Side-chain changes in a minibinder against a Desulfobacterales DUF6848 protein

The surface that the binder covers on this DUF6848 domain-containing protein from Desulfobacterales is a largely nonpolar stretch of helices, bordered by loops that carry charged and aromatic residues. The binder, a 72-residue miniprotein, meets it mainly through its second and third helices.

Target sequence: MTTENPNTTAPEASTSYEGYTLMEHTFNDRFAGKEVTIRHHFKRPNRPQISRAQKGAGKDAMKAFGNFVTEIVHPDEKEALAANIKTYPGLAATFGNAIMGAVGVGDLGN

Starting binder sequence: LDEEARRLLREGERSDDPAVQTMYDAFRDFLEQNGPRVEAALAAGSDSGIVLLYRINQAMLKSLLEAARAAQ

In silico complex, binder last:
């Protein structure tokens, strides 16, 4: 890391979920024979991130939404989210739909 | 809903593939929440954001169904 950090530590970004929104999804895992609840914290996506997800979906929708949600999930949760999506690929849509809805993408062009 | 989406949802509902099942659930939940808005936008010929999300979800389900068939 060649970062110059001359003075102040940025404690909220490094040590907490401040700035992130909790999103939760509960469903039945037929192979585990039980109800599963998955919780992840996401930050607000910026316009380029939203645009890349929408454009990339034209080539590979699963990969595009998977990358999108993994990019904006809290850094502490990236590995866990990747594993959850590997097990439950629909979670990319579950969280992607929720995030896009929360920032008004579904309302665009109303 | 259009014919392709209805067909994909029926196929997804019947699937024993866990990847397909979780995507079917996500698309169904999306439609439960947004179906009337999607239908209105489709009838109007609109390219609104809700139609884009609908088509992305449709493509994701289709992709997983195709992957499941290829794995047979």
């Amino acid at each position: 890391m060649t970062t110059e950090n001359p003075n102040t530590t940025a404690p909220e970004a490094s040590t907490s979920y401040e700035g992130y929104t909790l999103m939760e999804h509960t469903f039945n895992d037929r192979f585990a024979g039980k109800e599963v609840t998955i919780r992840h914290h996401f930050k607000r996506p910026n316009r380029p991130q939203i645009s890349r997800a929408q454009k990339g979906a034209g080539k590979d929708a699963m990969k595009a939404f998977g990358n999108f949600v993994t990019e904006i999930v809290h850094p502490d949760e990236k590995e866990a989210l990747a594993a959850n999506i590997k097990t439950y690929p629909g979670l990319a849509a579950t969280f992607g739909n929720a995030i896009m809805g929360a920032v008004g993408v579904g309302d665009l062009g109303n | 809903l259009d014919e392709e989406a209805r067909r994909l949802l029926r196929e997804g509902e019947r699937s024993d593939d866990p990847a397909v099942q979780t995507m079917y659930d996500a698309f169904r939940d999306f439609l439960e929440q947004n179906g009337p808005r999607v239908e209105a936008a489709l009838a109007a010929g609109s390219d609104s954001g809700i139609v884009l999300l609908y088509r992305i979800n449709q493509a994701m389900l289709k992709s997983l169904l195709e992957a499941a068939r290829a794995a047979q």

All structures and binding effects described here, however plausible, are computed rather than measured. Each candidate is compared with the parent sequence, the best design up to that point. Changes always refer to the binder.

The first candidate, F30V, alters a helix 2 phenylalanine that lies against target Asn97. It is predicted to bind much worse. Valine still reaches Asn97, but binder Ser48 and Leu53 lose contacts with the target's C-terminal loop. A small branched side chain probably cannot replace the broad face of a ring.

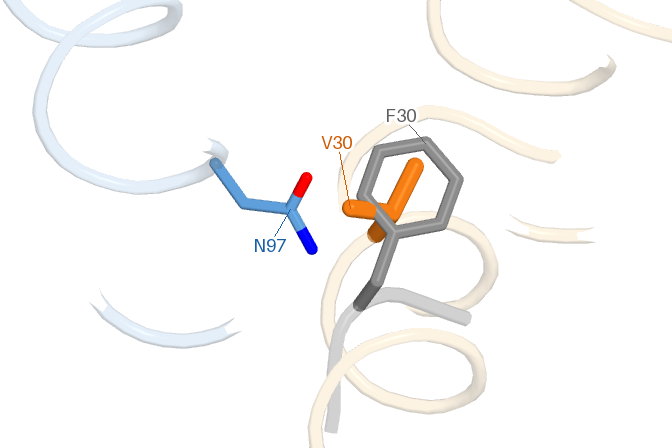
F30V beside target Asn97, with the old side chain gray, the new one orange and target residues blue. Here and below, any dashes link polar atoms that lie close in one sampled model; the discussion ignores those that don't recur across predictions.

R37Y+L64W changes binder Arg37, which forms a salt bridge with target Asp107 and a hydrogen bond to the Gly106 backbone, and binder Leu64, which rests on target Met62 and Pro89. The pair is expected to hurt greatly. No reliable binding pose emerges; the lost charge, the added bulk or both may be responsible.

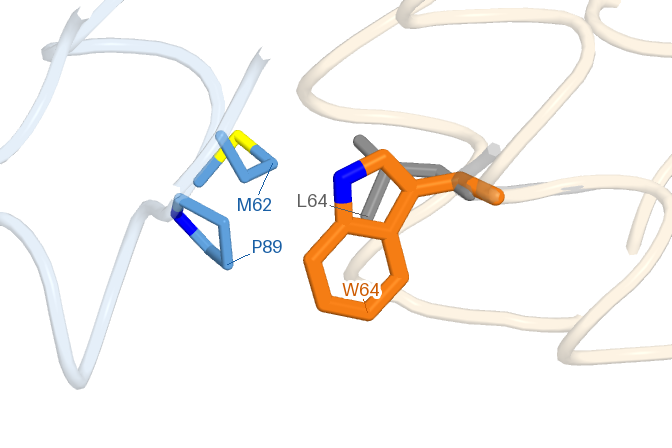
L64W with target Met62 and Pro89.

In S46E+L53V, the loop serine only grazes target Gly109, while the helix 3 leucine contacts target Met100 and Val105. Predicted binding falls sharply. Glu46 finds no stable partner, and Val53 keeps only Met100. Shortening this hydrophobic side chain is a plausible cause, though the glutamate may contribute.

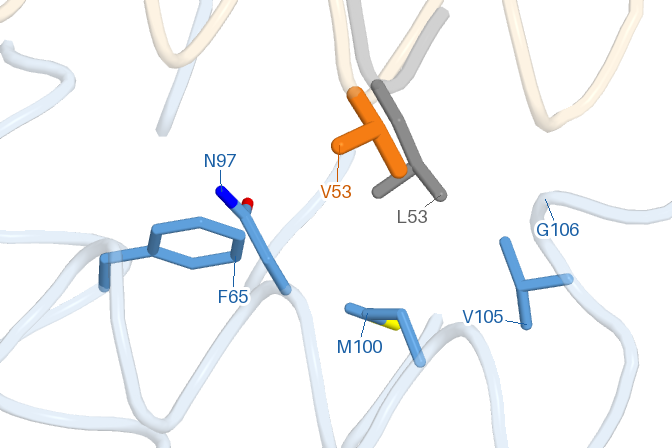
L53V among target Phe65, Asn97, Met100, Val105 and Gly106.

F30Q+L64M replaces the ring on target Asn97 and the leucine on target Met62 and Pro89. This candidate is far inferior by the score, and its placement on the target is uncertain. Removing the ring may again be costly, but the methionine's effect cannot be separated.

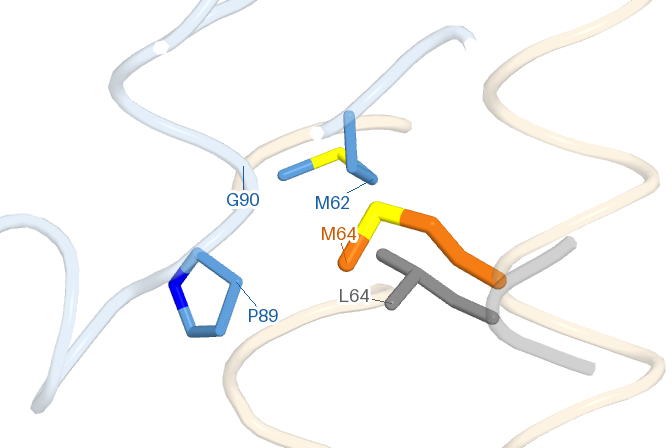
L64M near target Met62, Pro89 and Gly90.

G49Y+I56A acts on helix 3, where the glycine makes a backbone hydrogen bond with target Leu108 and the isoleucine touches target Ala57 and Phe65. Predicted binding is about unchanged, and the parent sequence stays. Tyr49 lies on target Gly104 and Ala56 retains Phe65, while binder Arg37, Ser48 and Ile50 lose contacts with the C-terminal loop. The new ring's packing may offset these losses.

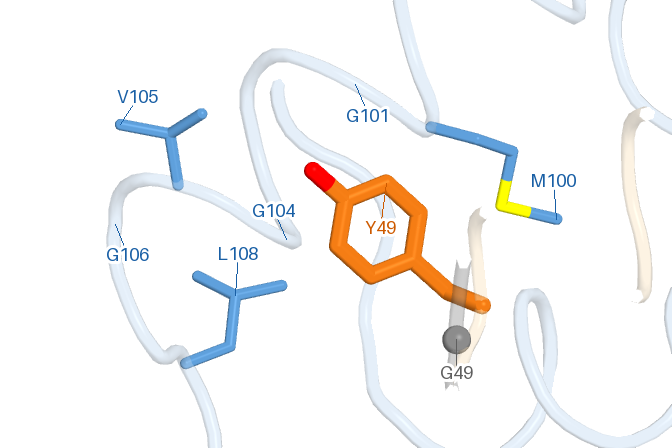
G49Y with target Met100, Gly101, Gly104, Val105, Gly106 and Leu108.

A26G+I56V trims a helix 2 alanine that sits on target Gly90, along with the isoleucine on target Ala57 and Phe65. It is predicted to diminish binding severely, and no dependable pose is found. Glycine removes a packing methyl group and tends to destabilize helices, which could account for this, although it is not tested alone.

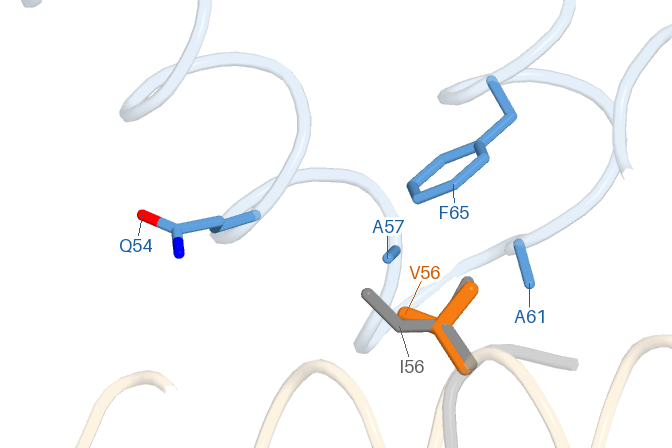
I56V near target Gln54, Ala57, Ala61 and Phe65.

M23T+L64W exchanges the helix 2 methionine covering target Gly90 and Ala93 and the leucine against target Met62 and Pro89. The result is expected to bind worse. Thr23 merely brushes Pro89 and Gly90, Trp64 keeps only Pro89, and binder Leu53 and Met60 also lose some packing. Threonine seems too short for this patch, and tryptophan may fit poorly.

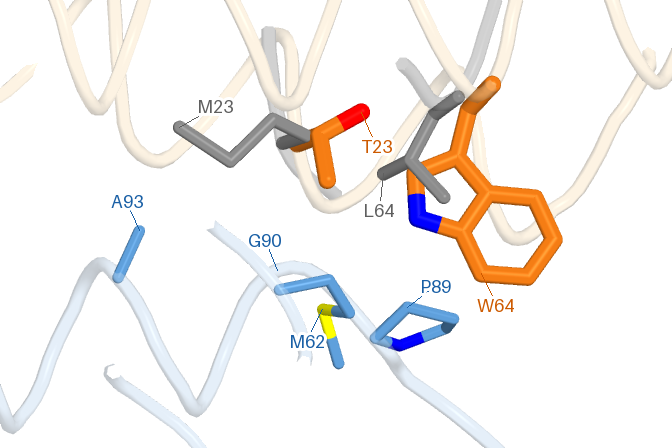
M23T and L64W with target Met62, Pro89, Gly90 and Ala93.

F30S puts a small polar residue in place of the ring on target Asn97. It is expected to hurt substantially, leaving no trustworthy pose. Together with the valine result, this suggests that position 30 needs a large packing surface.

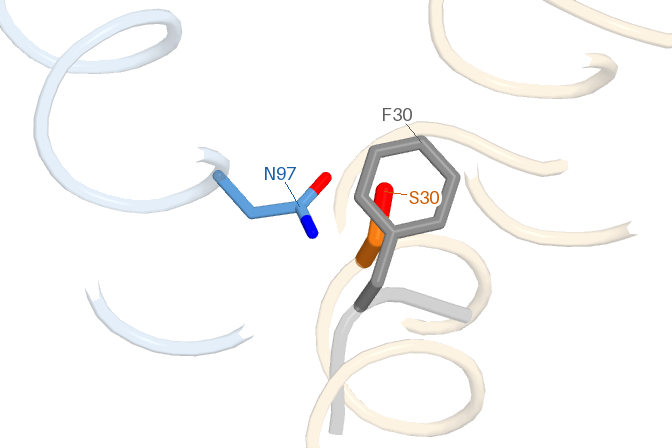
F30S beside target Asn97.

G49L adds a side chain to the glycine whose backbone bonds with target Leu108. The candidate is inferior by the score. Leu49 reaches target Met100 and Gly104, but the backbone bond disappears, as do both polar links of binder Arg37. Leucine may displace the loop; tyrosine, tolerated alongside I56A, left the salt bridge intact.

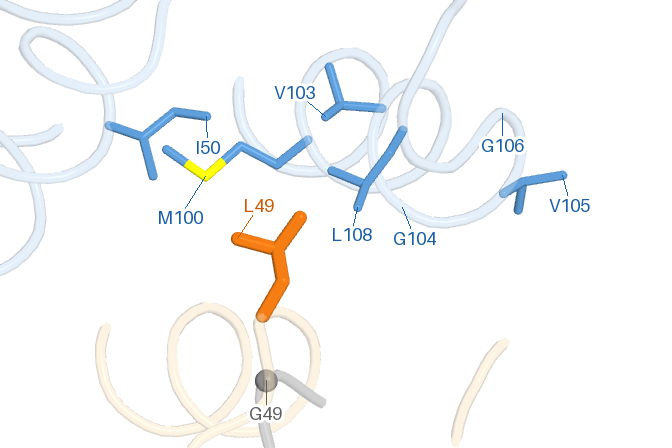
G49L with target Ile50, Met100 and the stretch from Val103 to Gly106, plus Leu108.

F30Y+I56V adds a hydroxyl to the ring on target Asn97 and shortens the isoleucine on target Ala57 and Phe65. It is predicted to bind worse. Tyr30 holds Asn97 and Val56 holds only Phe65; binder Gln21 gains target Arg30, while binder Leu53 loses target Val105. The milder penalty than with valine or serine at position 30 is consistent with a preference for rings.

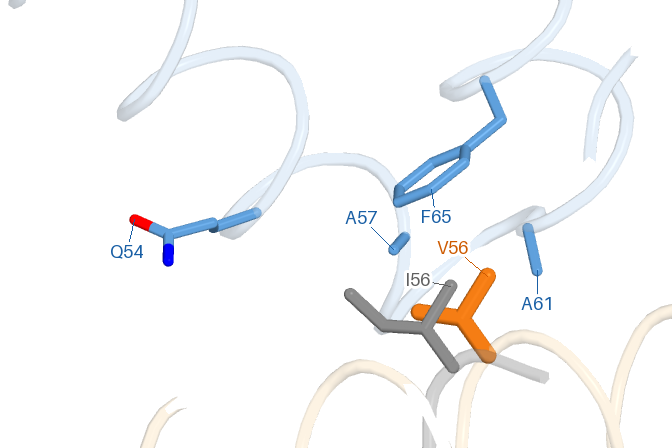
I56V with target Gln54, Ala57, Ala61 and Phe65.

P18R replaces a proline at the start of helix 2 that touches target Phe31. It is predicted to boost binding and joins the parent sequence. Arg18 retains Phe31, adds target Tyr88 and forms a salt bridge with target Asp29, while binder Gln21 picks up target Arg30. Arginine likely suits this site because its long stem can lie along aromatic rings while its tip reaches the acid.

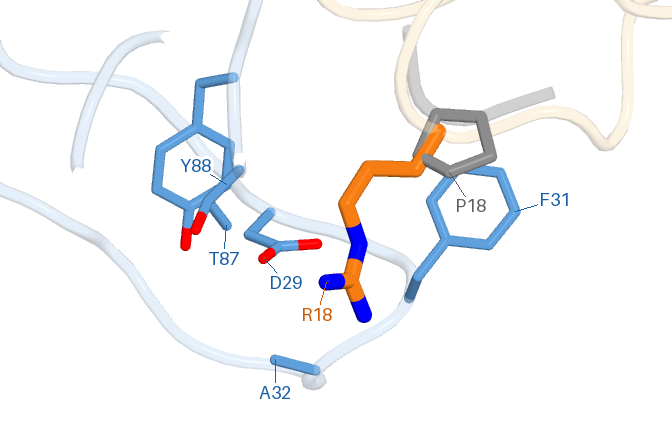
P18R among target Asp29, Phe31, Ala32, Thr87 and Tyr88.

T22Q+L52T changes a helix 2 threonine that touches target Tyr88 and hydrogen-bonds to the Gly90 backbone, and a helix 3 leucine against target Gln54. The combination is expected to hurt. Gln22 adds target Phe27 and Leu91, bonding to the latter's backbone too, but Thr52 scarcely reaches Gln54, and binder Gln21 and Ala26 lose packing. Glutamine may crowd its neighbors, or the leucine may be missed.

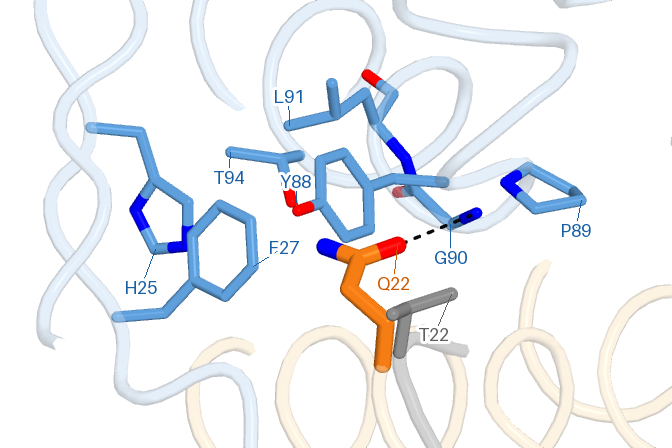
T22Q with target His25, Phe27, Tyr88, Pro89, Gly90, Leu91 and Thr94.

R18V alters the arginine that pairs with target Asp29 and lies on Phe31 and Tyr88. Predicted binding diminishes. Valine still touches both rings but cannot form the salt bridge, pointing to the charge pair as the likely source of arginine's advantage.

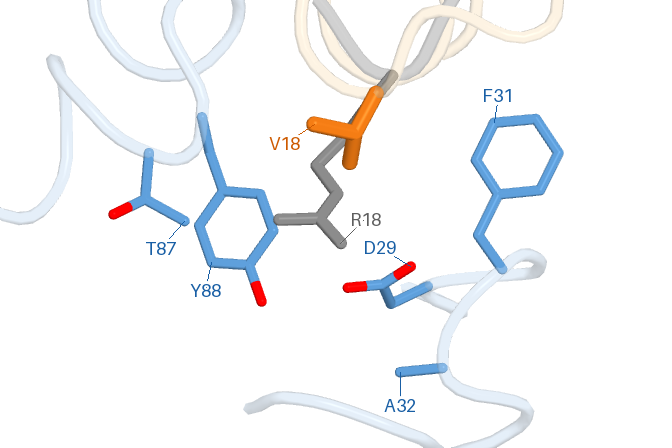
R18V among target Asp29, Phe31, Ala32, Thr87 and Tyr88.

Q21L+M60S involves a helix 2 glutamine on target Arg30 and Phe31, and a helix 3 methionine nestled among target Ala61, Met62, Phe65, Ala92 and Ala93. This candidate is inferior by the score. Leu21 keeps only Arg30 and Ser60 only Met62. New contacts from binder Met23 and Asn57 apparently fail to compensate for vacating a hydrophobic pocket.

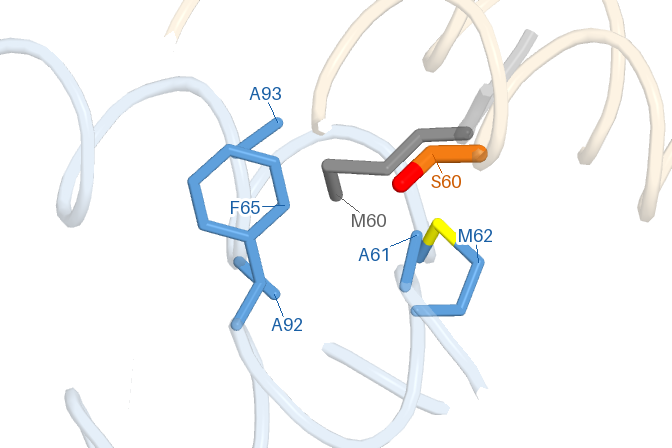
M60S with target Ala61, Met62, Phe65, Ala92 and Ala93.

D17S+S46R changes loop residues: the aspartate grazes target Phe31, and the serine has no lasting target contact. The pair is expected to help, and both changes are carried forward. Ser17 remains peripheral and Arg46 just reaches target Gly109 and Asn110. Binder Gly49 and Ile50 gain backbone hydrogen bonds with target Leu108 and Gly106, though binder Leu53 loses target Phe65. A more positive binder may suit the acidic residues nearby, but neither change is isolated.

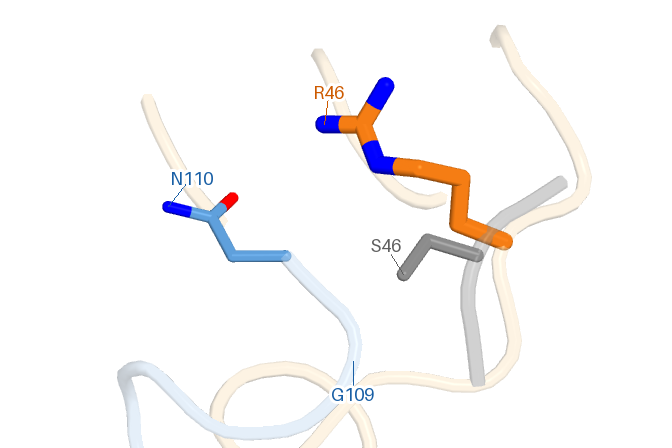
S46R near target Gly109 and Asn110.

I56W enlarges the residue on target Ala57 and Phe65. It is predicted to bind far worse. Tryptophan adds target Ala53, Ala61, Ala64 and Met100 and bonds to the Ala61 backbone, yet binder Gly49 and Ile50 lose their backbone bonds, and binder Met60 loses Ala61. The bulky ring probably pushes helix 3 out of position despite its extra contacts.

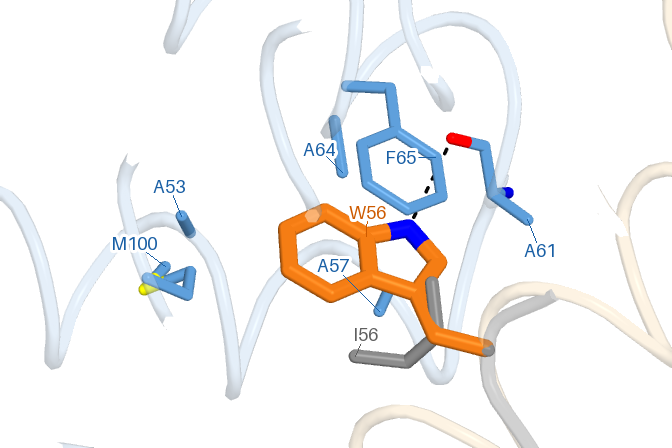
I56W among target Ala53, Ala57, Ala61, Ala64, Phe65 and Met100.

I50V+L52F changes the helix 3 isoleucine that touches and backbone-bonds with target Gly106, and the leucine on target Gln54. Binding is expected to suffer. Phe52 extends to target Ala57 and Phe65, but Val50 hardly meets Gly106, and the backbone bonds of binder positions 49 and 50 vanish. A looser hold on the loop may outweigh the new packing.

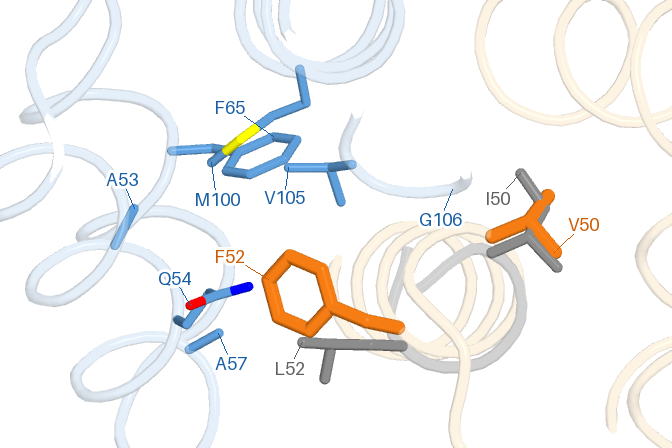
I50V and L52F with target Ala53, Gln54, Ala57, Phe65, Met100, Val105 and Gly106.

T22S+F30W shrinks the threonine at target Tyr88 and Gly90 and enlarges the ring on target Asn97. The candidate is superior by the score and becomes the parent sequence. Both new residues keep their predecessors' contacts. Binder Leu53 regains target Phe65, while positions 48 to 50 lose links to the C-terminal loop, so those links are not indispensable. A broader ring may cover Asn97 better, but the contacts do not clearly explain the gain or assign it to either change.

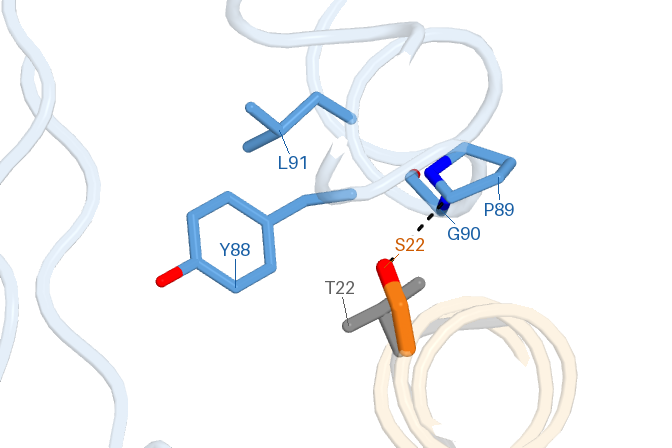
T22S with target Tyr88, Pro89, Gly90 and Leu91.

Q21L+I56S replaces the glutamine on target Arg30 and Phe31 and the isoleucine on target Ala57 and Phe65. Predicted binding hardly moves, and neither change is kept. Leu21 preserves both partners, Ser56 retains Phe65, and binder Met60 loses target Ala92. Position 56 seems to tolerate small residues, and the tolerance of Q21L here suggests that M60S drove the earlier loss.

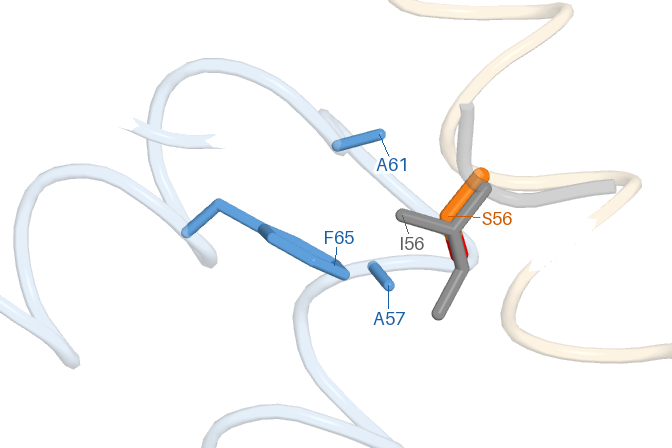
I56S near target Ala57, Ala61 and Phe65.

The best design overall carries D17S+P18R+T22S+F30W+S46R. It is predicted to bind far better than the starting sequence, with a confidently modelled interface.

Final binder sequence: LDEEARRLLREGERSDSRAVQSMYDAFRDWLEQNGPRVEAALAAGRDSGIVLLYRINQAMLKSLLEAARAAQ

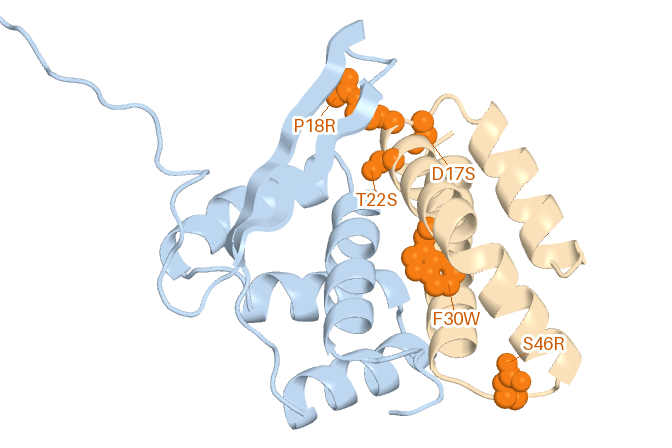
The final complex, with the target pale blue, the binder pale orange and side chains that differ from the start as orange spheres.

Against this target, the predictions favor a large aromatic residue at binder position 30, over target Asn97, and arginine at position 18, where it pairs with target Asp29 beside Phe31 and Tyr88. A small hydroxyl side chain at binder position 22 suits the target's Gly90 backbone. With less certainty, because the changes were paired, they favor keeping the binder's hydrophobic Met23, Ala26, Leu53, Met60 and Leu64, and its Arg37 opposite target Asp107. Binder Asn57 hydrogen-bonds to target Asn97 but was never varied.

The predictions argue against small residues at binder position 30, leucine at 49, tryptophan at 56 and shortening the side chains at 23, 53 or 60. Additional contacts appear to be of little use when they unsettle the packing around them.